Substitutions in an antibody Fv against a DUF6894 domain-containing protein

An aspartate in a loop of the target, a DUF6894 domain-containing protein, stood out in the modelled site, where tyrosine, glutamate and lysine side chains of the antibody gathered around it. All structures and outcomes here were computed, with effects judged from interface scores rather than measured in experiments.

Target sequence: MPRYFFHVRDAQGLSVDMEGAILSTDEQAKREAVQAAKEMLAEKILRDEILDGAAFEVVRSDGILIAKIPLKSVIRLK

Starting Fv: VH: QVQLQESGPGLVKPSQTLSLTCSFSGFSLTTPGYAVGWIRQPSGKGLEWLAYINSDDEKKYNPSLKSRLTISKDTSKNQVSLKITSVTAADTAVYFCARNESFRFFYWGQGTLVTVSS VL: DIQMTQSTSSLSASVGDRVTITCRASQRIDEFLAWYQQKPGKAVKLLIYYADELKSGVPSRFSGSGSGTDYTLTISSLQQEDFATYFCQQAYGGPFTFGQGTKLEIK

Antibody residues carry H: for the heavy chain or L: for the light chain, and target residues have no prefix. Numbering is sequential along each chain and follows no antibody scheme.

The aspartate, D62, faced CDR-H2, while CDR-H3 covered the adjoining G63, I64 and L65 and formed salt bridges with R9 and E57. CDR-H1 lay on a nonpolar patch of F5, V16 and M18, and the light chain reached R9, I64, L65 and K68. Each design was made from and compared with the best one so far, called the reference, which at first was the starting Fv.

1. H:E58->S, in CDR-H2, was predicted to be severely damaging. The glutamate had rested against D62, and with serine the complex could not be modelled with confidence. Removing an acid from beside another acid might have been expected to help, so the contacts did not explain the result.

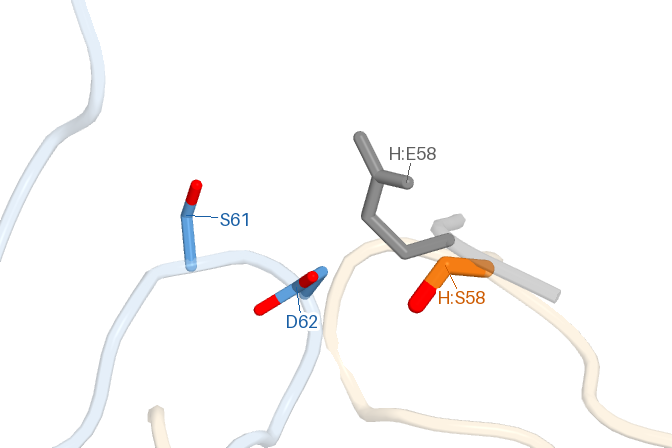
H:E58->S beside target S61 and D62, with the old side chain in gray, the new one in orange and target residues in blue. These views use one predicted model apiece and draw its polar contacts as dashes; some don't hold up in repeat predictions, and the text doesn't count them.

2. H:F103->D, in CDR-H3, was far inferior by the score. The phenyl ring had lain across G63 and I64, and the variant had no reliable placement on the target. Aspartate probably could not replace that broad nonpolar contact, and its charge would be costly to shield from water.

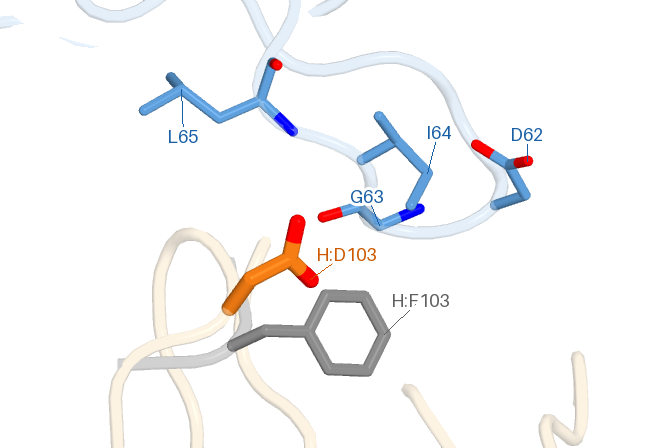
H:F103->D near target D62, G63, I64 and L65, overlaid on the reference pose.

3. H:T31->I, in CDR-H1, was predicted to be advantageous. Both side chains touched V16, so the partner stayed the same while the chemistry changed. Isoleucine lacks the hydroxyl of threonine and offers more hydrocarbon surface, which likely suited the valine better. This design became the reference.

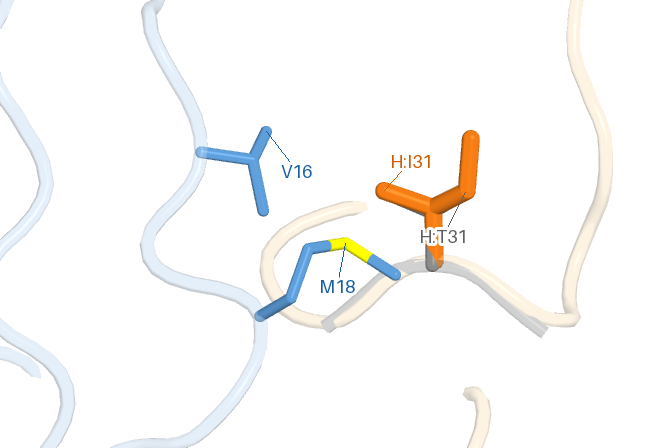
H:T31->I beside target V16 and M18.

4. H:P32->H, at the next position in CDR-H1, scored as greatly inferior. Proline had nestled against F5, V16 and M18, whereas histidine left the binding mode uncertain. A larger, more polar ring may have fitted this patch poorly, and the loop also lost the backbone restraint of proline.

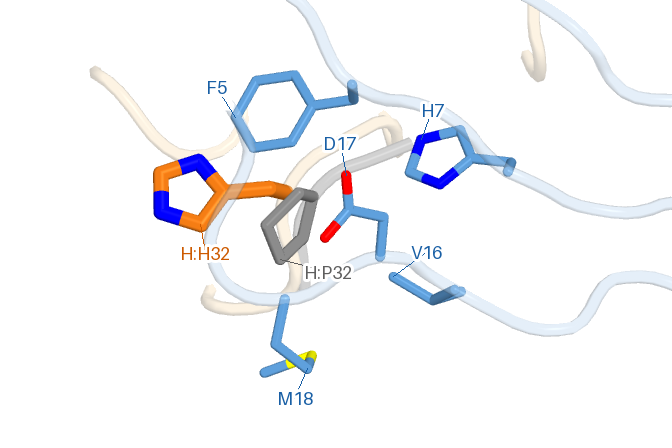
H:P32->H near target F5, V16 and M18, overlaid on the reference pose.

5. For H:Y52->H, in CDR-H2, the prediction was one of heavy damage. Tyrosine had leaned on D62, and no dependable complex emerged without it. Histidine is also aromatic, but its smaller ring perhaps could not cover the target loop in the same way.

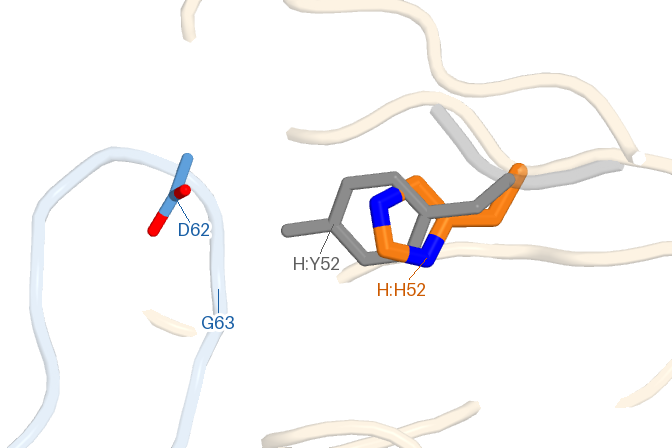
H:Y52->H beside target D62 and G63, overlaid on the reference pose.

6. H:P32->F was predicted to be strongly damaging. No trustworthy arrangement replaced the contacts of proline with F5, V16 and M18. Because phenylalanine is nonpolar, polarity alone seemed unlikely to account for the histidine result, leaving bulk or loop shape as likelier causes.

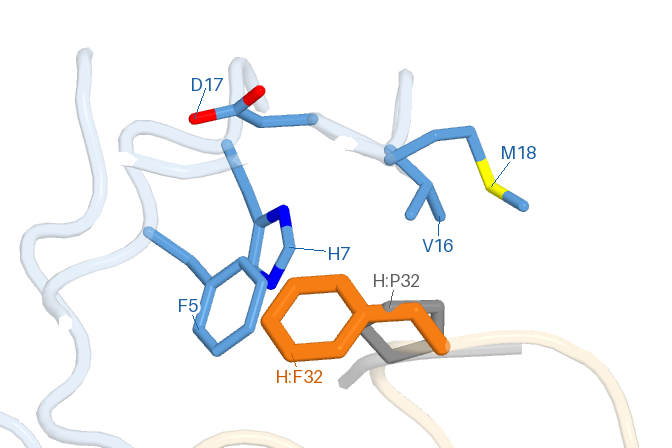
H:P32->F near target F5, V16 and M18, overlaid on the reference pose.

7. H:K60->N in CDR-H2, combined with H:F103->S and H:R104->Y in CDR-H3, was inferior by the score. H:K60 had touched I64 and formed a salt bridge with D62, whereas asparagine made a hydrogen bond to the D62 backbone. H:S103 bonded to the L65 backbone in place of the ring's contact with G63 and I64. H:Y104 lay against L65, ending both the arginine's salt bridge with E57 and its closeness to the like-charged R9. Elsewhere, H:Y52 gained a hydrogen bond to the G63 backbone, H:S102 left L65 to touch and bond with E57, and L:F96 lost I64. The new hydrogen bonds apparently did not repay the lost salt bridges and nonpolar contacts, although the cost could not be assigned to one substitution.

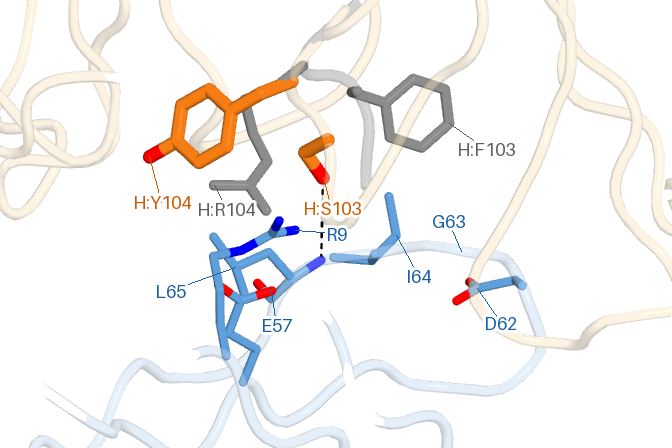
H:F103->S and H:R104->Y among target R9, E57, G63, I64 and L65.

8. H:P32->I gave a design far inferior by the score. The Fv, previously seated with proline on F5, V16 and M18, could no longer be placed reliably. An aliphatic side chain thus fared like the aromatic ones, suggesting that the shape of proline mattered more than hydrophobicity.

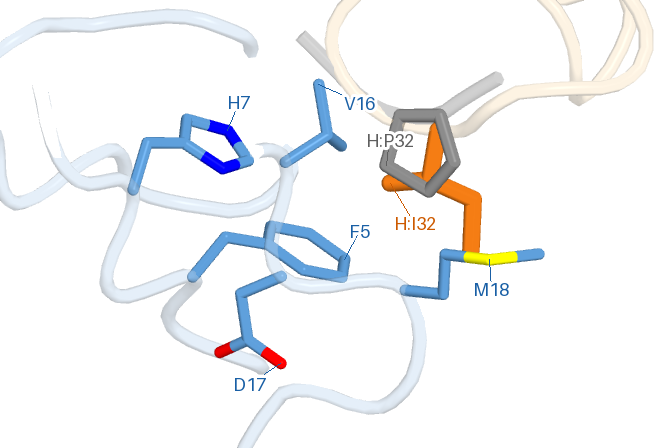
H:P32->I beside target F5, V16 and M18.

9. L:Y50->Q, in CDR-L2, was predicted to be highly damaging. Tyrosine had lain along K68, and the glutamine model was too uncertain to yield contacts. An aromatic face can support both the hydrocarbon stem and the charge of a lysine, which a flexible amide presumably did less well.

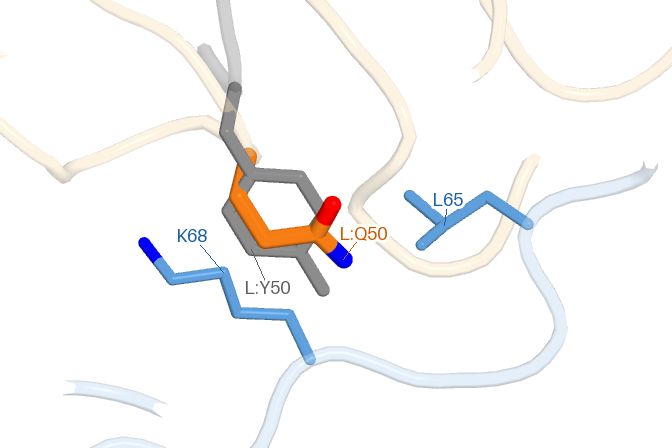
L:Y50->Q beside target L65 and K68.

10. H:P32->L was much inferior to the reference by the score. The fit against F5, V16 and M18 again gave way to an unsettled complex. Leucine branches farther from the backbone than isoleucine, so the branch position was probably not the difficulty.

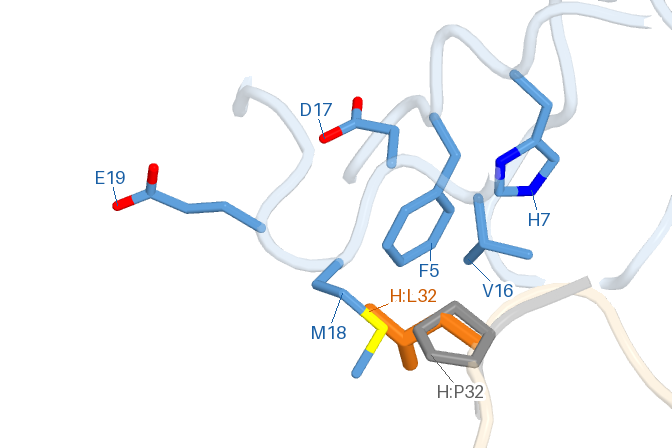
H:P32->L near target F5, V16 and M18, overlaid on the reference pose.

11. H:K60->N, this time alone, was predicted to be severely damaging. Lysine had supplied a charge for D62 and a long stem for I64, and the short, neutral asparagine produced no convincing complex. Design 7 had suffered less with the same substitution, so its CDR-H3 changes may have partly compensated.

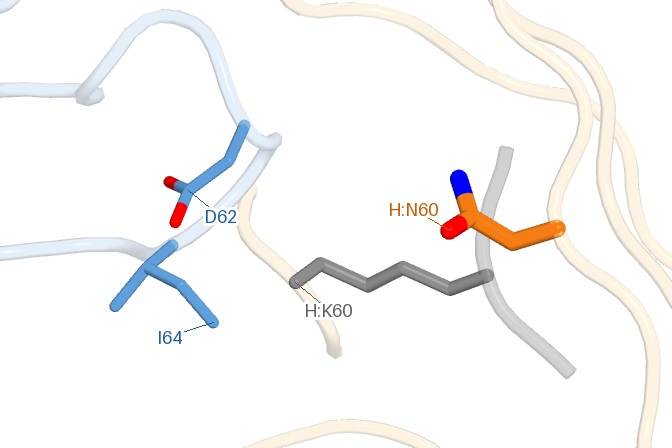
H:K60->N beside target D62 and I64.

12. By the score, H:S102->H in CDR-H3 was greatly inferior. Serine had sat against L65, and with histidine the position of the Fv was poorly defined. There may have been room for only a small side chain at this point of the loop.

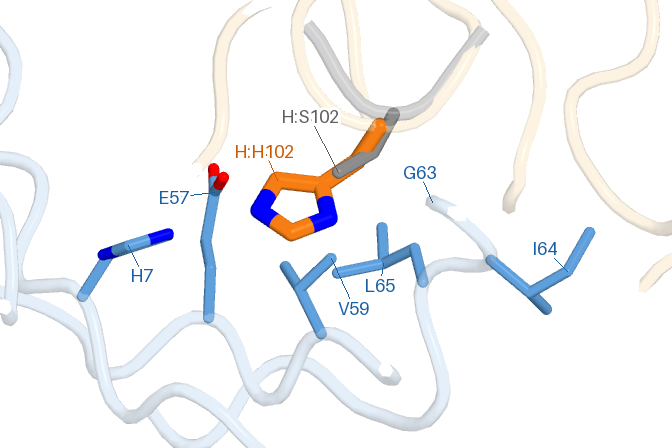
H:S102->H near target E57, V59, G63 and L65, overlaid on the reference pose.

13. H:D56->E and H:E58->S in CDR-H2, together with L:F32->Y in CDR-L1, were superior by the score. H:D56 had only grazed F5, while the longer glutamate settled against it. H:E58 had made marginal contact with S61 and D62 in the reference, and serine now rested on D62. L:Y32 kept the ring contact with L65 and added hydrogen bonds to the backbone of L65 and I66, as its new hydroxyl allowed. No substitution could be credited individually. H:E58->S had been very damaging by prediction in design 1, so its effect seemed to depend on the surrounding sequence. All three were carried into the new reference.

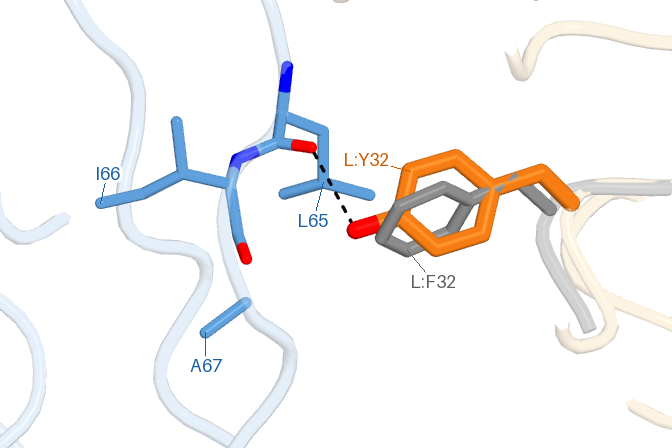
L:F32->Y beside target L65, I66 and A67.

14. L:A91->L, in CDR-L3, was predicted to be very damaging. Alanine had made no persistent contact with the target, yet leucine left no credible bound arrangement. The target contacts offered no explanation, though a larger side chain might have crowded neighbouring antibody loops.

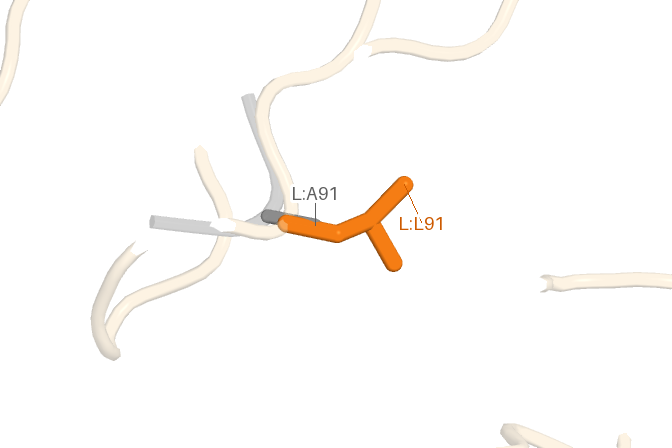
L:A91->L overlaid on the reference pose, with no target residue near enough to be drawn.

15. L:E53->D, in CDR-L2, came out as advantageous in the prediction. Glutamate had both pressed against K68 and formed a salt bridge with it, and aspartate kept only the salt bridge. The charge pair therefore seemed to be what counted, and the shorter acid may have held it with less loss of flexibility. This design became the reference.

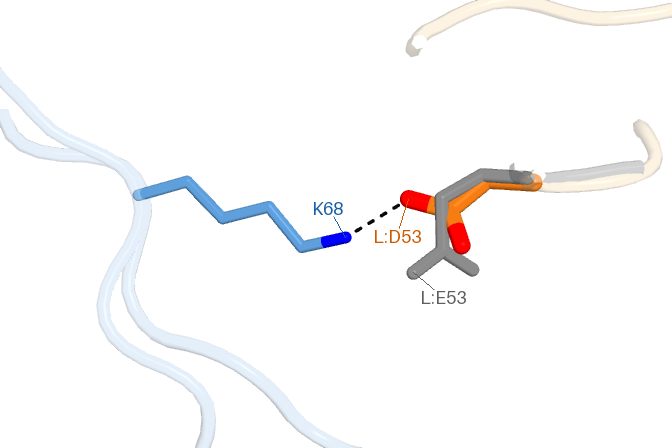
L:E53->D beside target K68.

16. H:P32->V in CDR-H1, with H:E101->M and H:F103->S in CDR-H3, was far inferior by the score. These substitutions removed the proline on F5, V16 and M18, the acid paired with R9, and the ring over G63 and I64. The resulting complex was too doubtful to interpret, and any of those losses could have contributed.

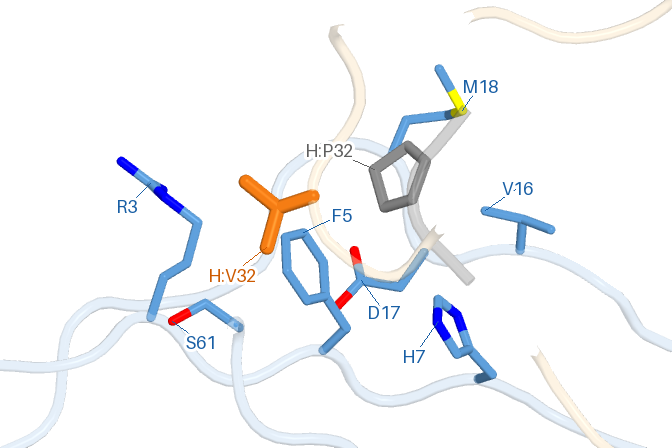
H:P32->V near target F5, V16 and M18, overlaid on the reference pose.

17. H:F103->N was predicted to be strongly damaging. Asparagine touched L65 instead of G63 and I64. H:S102 exchanged its hydrogen bond to the G63 backbone for one to E57, H:Y52 no longer rested on D62, and L:Y32 lost its bond to the L65 backbone. The phenyl ring thus appeared to help hold both chains in register with the target loop.

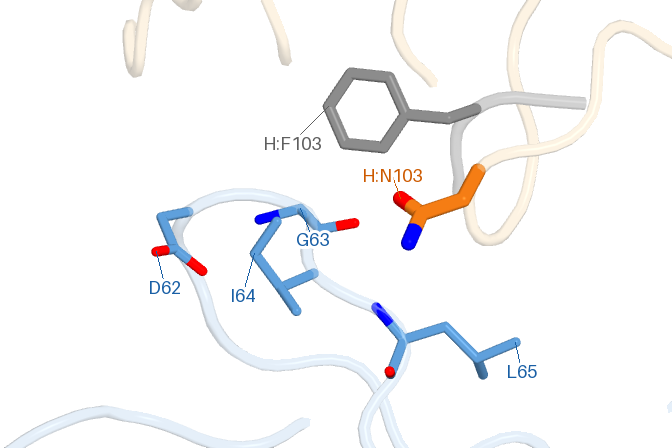
H:F103->N beside target D62, G63, I64 and L65.

18. H:N54->T, in CDR-H2, scored as much inferior. Asparagine had made a hydrogen bond to the S61 backbone, and the threonine variant found no well-defined position. Threonine can also form hydrogen bonds, but it probably lacked the reach or geometry of the amide.

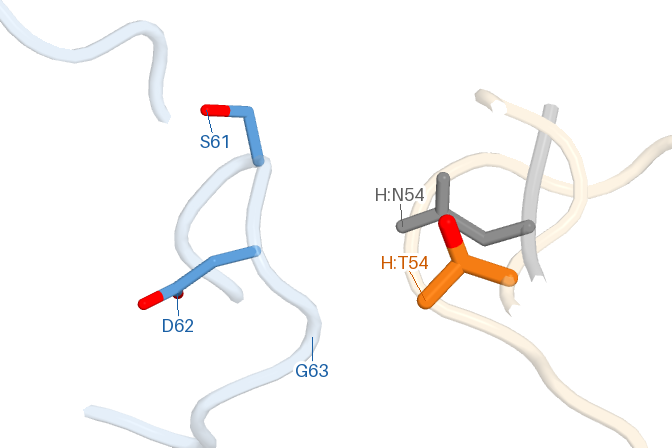
H:N54->T beside target S61, D62 and G63.

The best overall was design 15, which carried H:T31->I, H:D56->E, H:E58->S, L:F32->Y and L:E53->D. It was far superior to the starting Fv by the score, and its interface was predicted with confidence.

Final Fv: VH: QVQLQESGPGLVKPSQTLSLTCSFSGFSLTIPGYAVGWIRQPSGKGLEWLAYINSEDSKKYNPSLKSRLTISKDTSKNQVSLKITSVTAADTAVYFCARNESFRFFYWGQGTLVTVSS VL: DIQMTQSTSSLSASVGDRVTITCRASQRIDEYLAWYQQKPGKAVKLLIYYADDLKSGVPSRFSGSGSGTDYTLTISSLQQEDFATYFCQQAYGGPFTFGQGTKLEIK

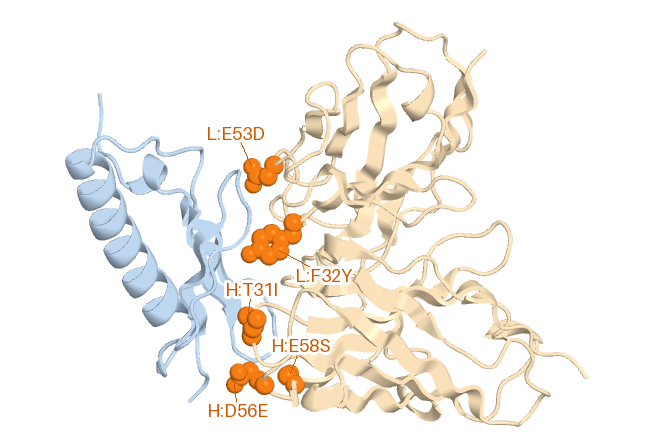
The whole final complex, with the target in pale blue, the Fv in pale orange and side chains that differ from the start as orange spheres.

For this target, the predictions favored close coverage of the stretch from S61 to I66. That meant aromatic rings at H:Y52, H:F103 and L:Y32, a long positive side chain at H:K60 for D62 and I64, and hydrogen bonds to the target backbone from H:Y52, H:N54, the small H:S102 and L:Y32. On the patch of F5, V16 and M18, they favored proline at H:P32 beside a nonpolar H:I31. H:E56, H:S58 and L:Y32 were supported only as a set.

The charged target residues were met by opposite charges in the best model. K68 paired with the short acid L:D53 beside the ring of L:Y50. R9 paired with H:E101 and touched H:F106 and L:Y49, while E57 paired with H:R104, although none of these last four antibody positions was tested alone.

The predictions argued against replacing H:P32 even with nonpolar residues, putting small polar side chains at H:F103, or adding bulk at H:S102 or L:A91. They also disfavored giving up the tyrosines H:Y52 and L:Y50, the amide of H:N54 or the charge of H:K60. New hydrogen bonds accompanied a gain when the existing ring contacts and salt bridges were kept, but not when they came at their expense.